# A minibinder against a barstar family protein

The starting design is a helical minibinder of 72 residues that rests its second and third helices against a barstar family protein from Alphaproteobacteria. Every structure and binding effect described here comes from computation rather than observation.

Target: MLFDPNDLDTDFFLYREGPIVVTCDRAIWENGINWLVNARGFKRHHWALNSEEAFYDEVSETLSWKEQFGYERWSGNLDALNDGASACQFTDGQRILISIDNADRLKNWFGQRTADIWDIFKDASRMQLIFGVGLLLMVYSKSNDEVEEWSKMDRVFELRANGFLGGQLARNSSKL

Starting binder: SELSEILDKIISLISDPPAKKAAKRFFKFYRKGFRDKEFVILLKFLVKYLIKKTGDEELKEALREFRRRFLN

Predicted complex (target, then binder):
Amino acid sequence: MLFDPNDLDTDFFLYREGPIVVTCDRAIWENGINWLVNARGFKRHHWALNSEEAFYDEVSETLSWKEQFGYERWSGNLDALNDGASACQFTDGQRILISIDNADRLKNWFGQRTADIWDIFKDASRMQLIFGVGLLLMVYSKSNDEVEEWSKMDRVFELRANGFLGGQLARNSSKL
Amino acid sequence: SELSEILDKIISLISDPPAKKAAKRFFKFYRKGFRDKEFVILLKFLVKYLIKKTGDEELKEALREFRRRFLN
Repeated sequence: MLFDPNDLDTDFFLYREGPIVVTCDRAIWENGINWLVNARGFKRHHWALNSEEAFYDEVSETLSWKEQFGYERWSGNLDALNDGASACQFTDGQRILISIDNADRLKNWFGQRTADIWDIFKDASRMQLIFGVGLLLMVYSKSNDEVEEWSKMDRVFELRANGFLGGQLARNSSKL
Repeated sequence: SELSEILDKIISLISDPPAKKAAKRFFKFYRKGFRDKEFVILLKFLVKYLIKKTGDEELKEALREFRRRFLN
């Protein structure tokens, strides 16, 4: 069970300090994903962000958009995304990882509203956790400045190799 | 106790099965005296969610009473 006060699960720190986890180090991003999937039982949904249309398709598939709303897919409207992310039904006890590659591209489509996407998923993660579902985002951007700016936001956590949790995640993953 | 009566009333008034399950889960630990900071934050969020979503004024009143008396 994701929430059990007698089980001091290390991924609980990520729900609290994240749930938006960001990095500009690709090896750290990959190692974090591997640990969450292989050691913590996270089911991975990958968003490659190869194009704006691909991003809309990736979001729609992860959030079961047609099942929720009865139309094909999310069209980029952030109010709708807020509804879709919070109301998406996952199975109680599941751990869900959204791995986001190329997040530096988001500003081309959303500009400064990119930060609203993180705020939407912060709220969604809290709602999912209440219903027994762990939801985390593991975000890679090649822009160090962008990652630094995002990490100043409340509940956006920068994953670093030398951080207390980041070092633990990197160490556990690198044992391969 | 007054706490147990309020919590039982809230549970009985929740009609949505996933919400009722979530409430039972949180109230179980709260009755046992669990007051971890992160647990209480999540419990407050659950209460806020339930107040916002329900059309049942009796449930809203019970949730507001619980929040006022126990979740300051």

Both helices meet a largely nonpolar stretch of target helix, including Met127, Ile130 and Phe131. The binder's Lys21 and Arg25 form salt bridges with the target's Asp92, while its Phe29 and Phe34 lie against the target's Pro5.

Each variant is compared with the parent, the best design so far. All mutations are in the binder.

## A22L and L46D

Q: Ala22 in helix 2 touches the target's Phe131, and Leu46 in helix 3 its Ile130. What happens with leucine at 22 and aspartate at 46?

A: Predicted binding is much weaker, with no reliable pose. A charge beside Ile130 is probably costly, though the larger residue at 22 could also crowd the interface.

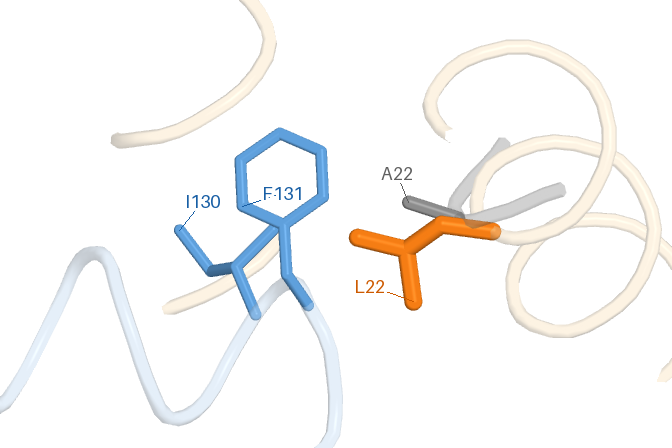
A22L near the target's Ile130 and Phe131, overlaid on the parent's pose, with the old side chain gray, the new one orange and target residues blue. Throughout, dashed lines are the polar contacts of just the one model drawn; some don't hold up in repeat predictions, and the text doesn't count them.

## L46T

Q: How does threonine alone do in place of Leu46, against the target's Ile130?

A: The variant is far less likely to bind, by the model, and its placement is uncertain. Shorter and partly polar, threonine probably cannot cover Ile130 as leucine does.

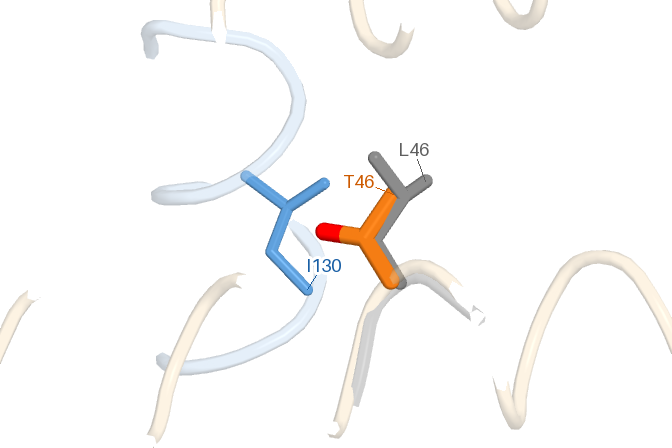
L46T beside the target's Ile130, overlaid on the parent's pose.

## R25I

Q: Arg25 in helix 2 touches the target's Met1 and pairs with its Asp92. What does isoleucine do here?

A: It is predicted to destabilize the complex greatly, leaving no dependable pose. The site seems to favor arginine's reach and positive charge, and isoleucine has neither.

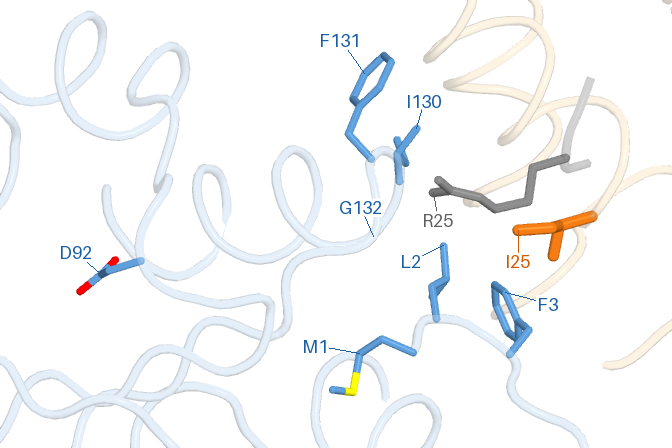
R25I with nearby target residues, including Met1, Asp92 and Ile130.

## F26L

Q: Phe26 in helix 2 rests on the target's Ile130. What follows from exchanging it for leucine?

A: Predicted binding is stronger, and this variant becomes the parent. Leu26 touches the target's Phe3 as well as Ile130, and the binder's Ala22 now reaches Ile130 too. A smaller, still nonpolar side chain may let the helix settle more snugly.

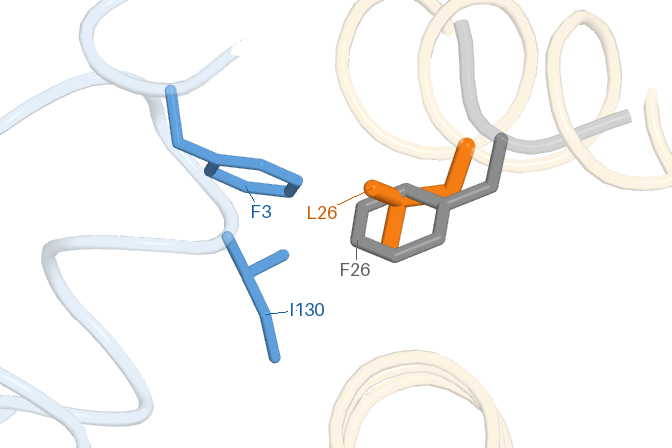
F26L with the target's Phe3 and Ile130.

## P18R and F34T

Q: Pro18 in helix 2 contacts the target's Phe131, and the loop residue Phe34 its Pro5. How do arginine at 18 and threonine at 34 fare?

A: Together they are predicted to boost binding, and both are carried forward. Arg18 touches the target's Gln89 along with Phe131. Thr34 stays against Pro5 and adds a hydrogen bond to the target's Asn6. Either new contact could explain the gain.

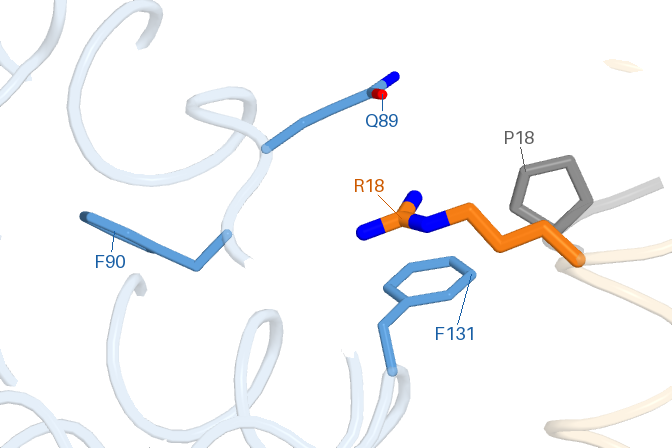
P18R with the target's Gln89, Phe90 and Phe131.

## R18V and R25W

Q: Arg18 lies along the target's Gln89 and Phe131, and Arg25 pairs with its Asp92. What if they become valine and tryptophan?

A: The pair is predicted to diminish binding sharply, and no trustworthy pose emerges. Given R25I, losing Arg25 could be enough, so valine's share is unknown.

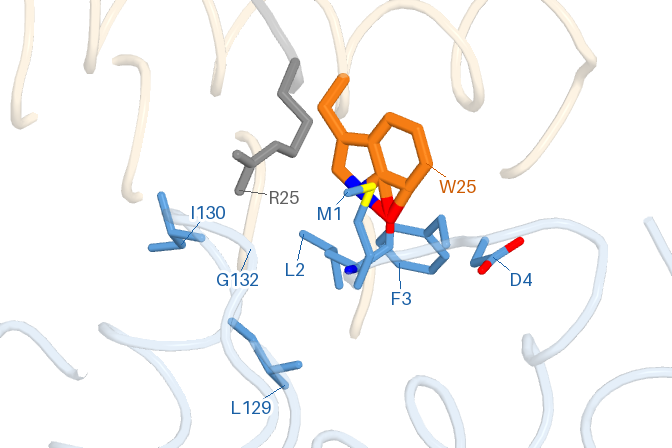
R25W with target residues including Met1, Phe3 and Ile130.

## K21L and I41L

Q: Lys21 in helix 2 pairs with the target's Asp92, and Ile41 in helix 3 touches its Arg126. What is the effect of leucine at both positions?

A: Binding becomes much less likely, by the model. Leu21 only grazes Asp92, Leu41 has no lasting target contact, and the binder's Glu38 loses a salt bridge to Arg126. Disrupting charge pairs on both helices may account for the drop.

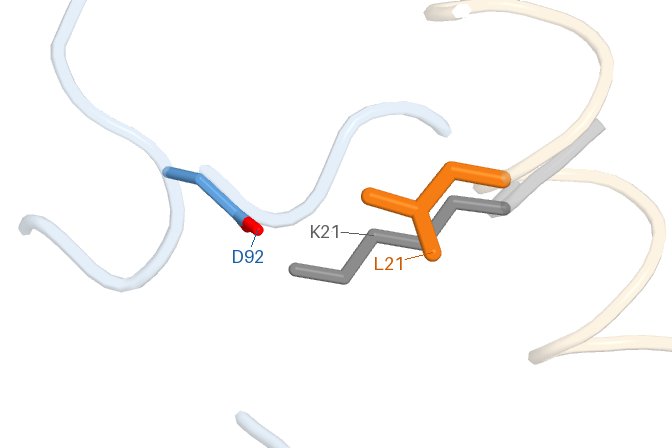
K21L with the target's Asp92.

## R18Q and L42R

Q: Arg18 meets the target's Gln89 and Phe131, while Leu42 in helix 3 nestles among its Phe3, Arg126, Leu129 and Ile130. What comes of glutamine at 18 and arginine at 42?

A: The complex is predicted to be far less stable, with no clear pose. Arg42 is the likelier cause, since it brings positive charge into a mostly nonpolar pocket beside Arg126, but Gln18 may contribute.

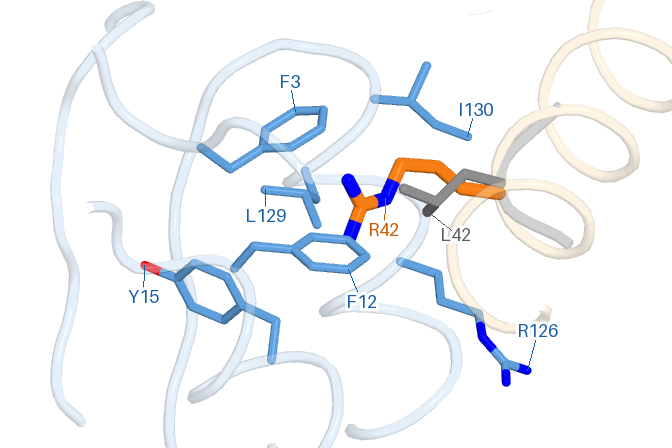
L42R among target residues including Phe3, Arg126, Leu129 and Ile130, overlaid on the parent's pose.

## L42K

Q: Leu42 fills that pocket between the target's Phe3, Arg126, Leu129 and Ile130. How does lysine do on its own?

A: Predicted binding is much weaker. Lys42 keeps only Ile130, the binder's Ala22 and Leu26 lose that residue, and its Phe29 leaves the target's Asp4. The binder's Arg18 gains a hydrogen bond to the target's Ala87 backbone, and its Lys52 a salt bridge to the target's Asp83. The binder appears to shift, and these polar contacts do not repay the lost packing.

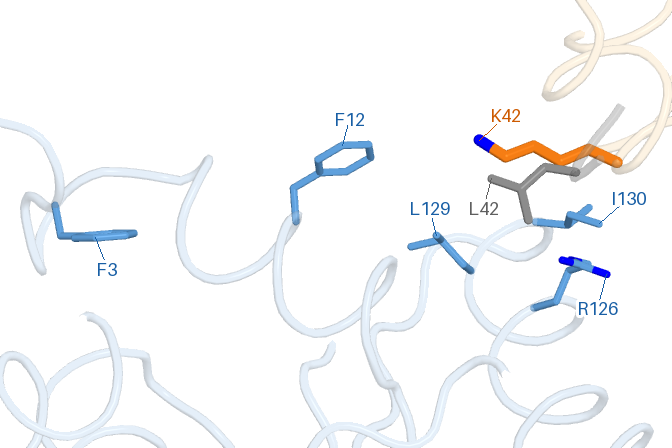
L42K with the target's Phe3, Phe12, Arg126, Leu129 and Ile130.

## K21Q and L26Y

Q: Lys21 pairs with the target's Asp92, and Leu26 touches its Phe3 and Ile130. What do glutamine at 21 and tyrosine at 26 bring?

A: They are predicted to destabilize the complex severely, and the pose is unresolved. Glutamine cannot form a salt bridge, while tyrosine restores a ring and adds a hydroxyl in nonpolar surroundings. Both may matter.

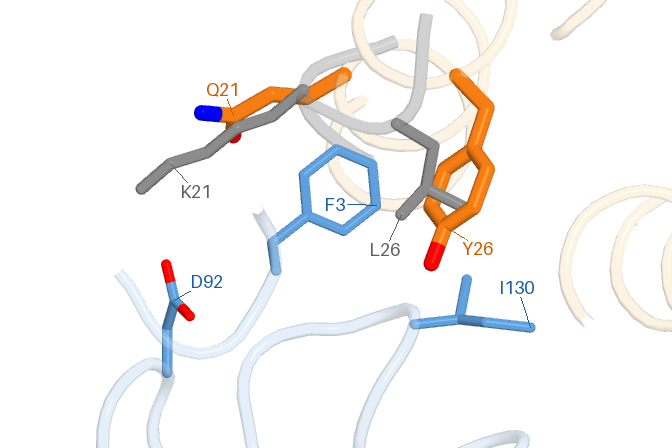
L26Y and K21Q with the target's Phe3, Asp92 and Ile130.

## Y49M

Q: Tyr49 in helix 3 lies against the target's Met127 and Phe131. What happens with methionine?

A: The model makes this variant far less likely to bind. Met49 touches the same residues, so the contacts do not explain the result. A broad, rigid ring may simply cover them better than a flexible chain.

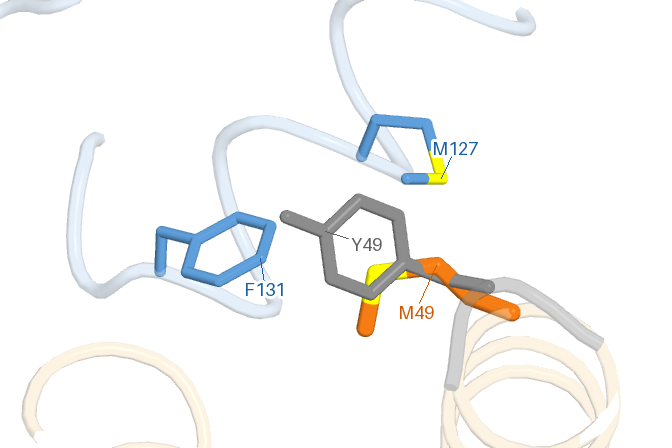
Y49M with the target's Met127 and Phe131.

## K21E

Q: Lys21 forms a salt bridge with the target's Asp92. What does reversing its charge do?

A: The mutation is predicted to diminish binding. Glu21 makes no persistent target contact, and the binder's Arg25 loses its own bridge to Asp92. Glutamate probably repels the aspartate and may draw Arg25 away. The penalty is milder than for R25I, suggesting that Arg25 supplies more than a salt bridge.

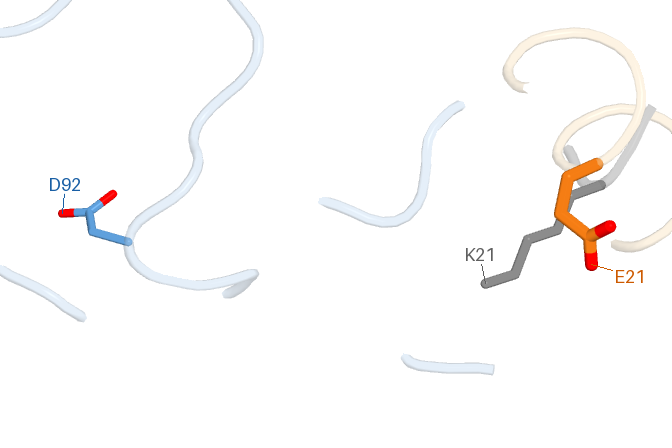
K21E with the target's Asp92.

## F45Y and L46N

Q: Phe45 in helix 3 contacts the target's Asp123, Arg126 and Met127, and Leu46 its Ile130. How do tyrosine at 45 and asparagine at 46 compare?

A: Predicted binding is far weaker, without a credible pose. Polar asparagine beside Ile130 may repeat the problem of L46T, which leaves tyrosine's effect unclear.

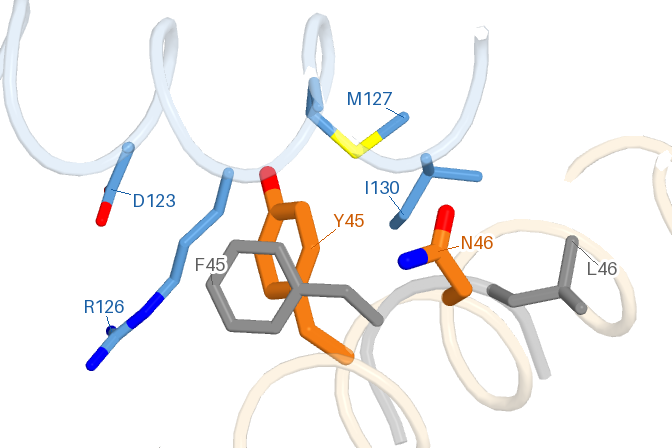
F45Y and L46N with the target's Asp123, Arg126, Met127 and Ile130, overlaid on the parent's pose.

## F45S and L46V

Q: What if Phe45, against the target's Asp123, Arg126 and Met127, becomes serine while Leu46, against its Ile130, becomes valine?

A: A large loss of stability is predicted, and the model cannot place the binder with confidence. Valine is nonpolar, but shortening both neighbors probably leaves a gap against the target helix.

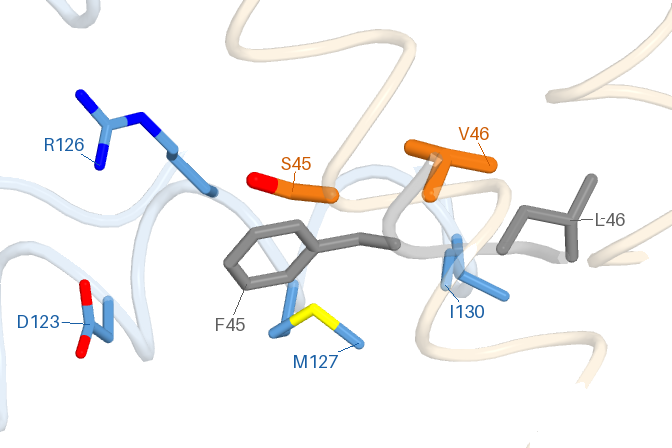
F45S and L46V with the target's Asp123, Arg126, Met127 and Ile130.

## E38H and F45R

Q: Glu38 in helix 3 touches the target's Arg16 and pairs with its Arg126. Phe45 meets its Asp123, Arg126 and Met127. What follows from histidine at 38 and arginine at 45?

A: These mutations are predicted to stabilize the complex, and both enter the parent. His38 gives up the salt bridge but rests against the target's Phe12 and Arg16. Arg45 pairs with Asp123 and runs along Arg126, Met127 and Ile130. Arginine plausibly suits this mixed surface by combining a hydrocarbon stem with a charged tip, although the gain cannot be assigned to either mutation alone.

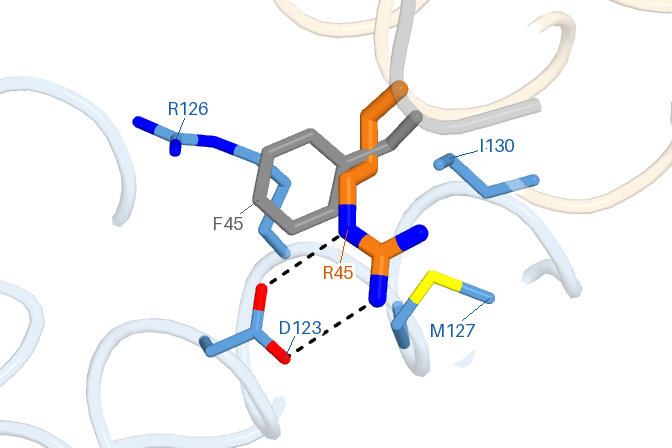
F45R with the target's Asp123, Arg126, Met127 and Ile130.

## L26T

Q: In the current parent, Leu26 touches the target's Ile130. How does threonine fare there?

A: The variant is less likely to bind, by the model. Thr26 merely brushes the target's Phe3, which the binder's Arg25 now contacts, and the binder's His38 loses the target's Phe12. Threonine is probably too short and polar to cover Ile130.

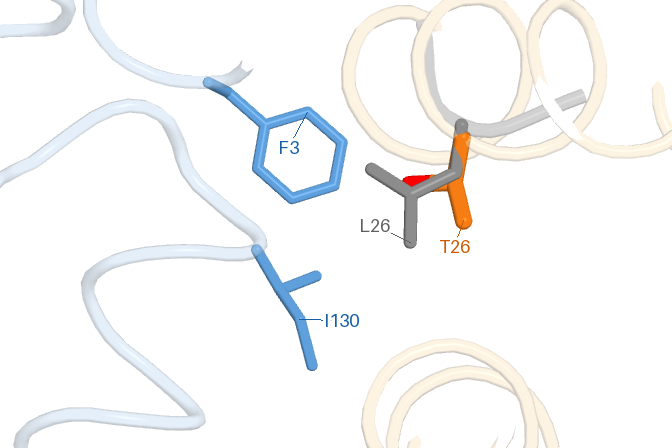
L26T with the target's Phe3 and Ile130.

## R25L and L42Q

Q: Arg25 pairs with the target's Asp92, and Leu42 sits among its Phe3, Arg126, Leu129 and Ile130. What results from leucine at 25 and glutamine at 42?

A: Predicted binding falls steeply, and no reliable pose remains. Other single substitutions at each position also do badly, so either the missing arginine or the polar amide in the pocket could be responsible.

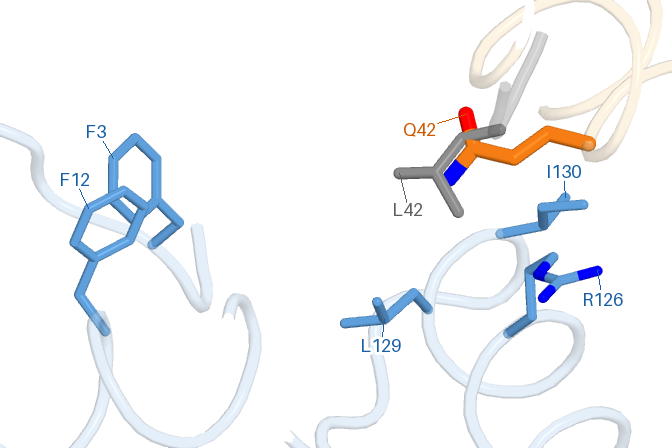
L42Q with the target's Phe3, Phe12, Arg126, Leu129 and Ile130.

## K21G and R45N

Q: Lys21 pairs with the target's Asp92. Arg45 pairs with its Asp123 and lies along its Arg126, Met127 and Ile130. What do glycine at 21 and asparagine at 45 do?

A: They are predicted to diminish binding. Gly21 holds no steady contact, and Asn45 keeps only Arg126. The binder's Arg25 trades Asp92 for a hydrogen bond to the target's Ile130 backbone. Losing charge pairs and packing together is the likely cause.

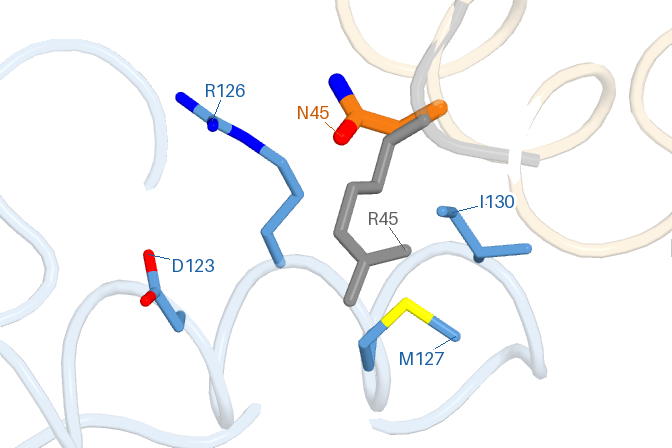
R45N with the target's Asp123, Arg126, Met127 and Ile130.

## The final design

The best design carries P18R, F26L, F34T, E38H and F45R. Its predicted binding is much stronger than the starting design's, and its interface is modelled with confidence.

Final binder: SELSEILDKIISLISDPRAKKAAKRLFKFYRKGTRDKHFVILLKRLVKYLIKKTGDEELKEALREFRRRFLN

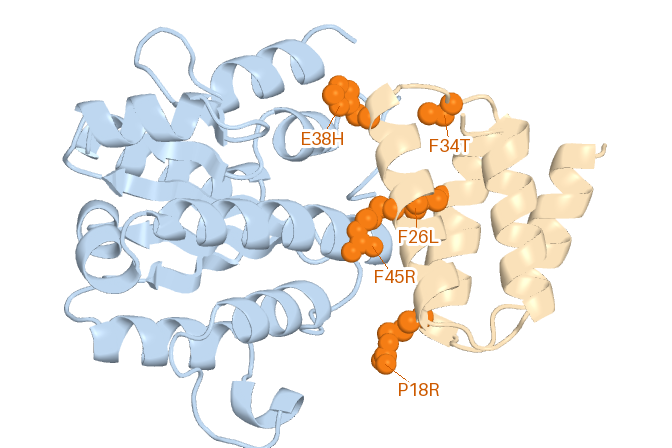
The whole final complex, with the target pale blue, the binder pale orange and side chains that differ from the start as orange spheres.

## What this target wants from a binder

The predictions favor a nonpolar core around the target's Ile130, supplied by the binder's Ala22, Leu26, Leu42 and Leu46. Leucine does better at 26 than phenylalanine or threonine, and every variant replacing it at 42 or 46 fares much worse. At 49, tyrosine is preferred to methionine against the target's Met127 and Phe131.

Around this core, the predictions favor long, positive side chains facing the target's aspartates: Lys21 and Arg25 toward Asp92, and Arg45 toward Asp123. At the edges, the binder's Arg18 meets the target's Gln89, Thr34 its Pro5 and Asn6, and His38 its Phe12 and Arg16. These three and Arg45 arrive in pairs, so their individual value is uncertain.

The predictions argue against charged or polar residues at 42 and 46, short side chains at 26 and 46, negative charge at 21, and hydrophobic replacements for Arg25.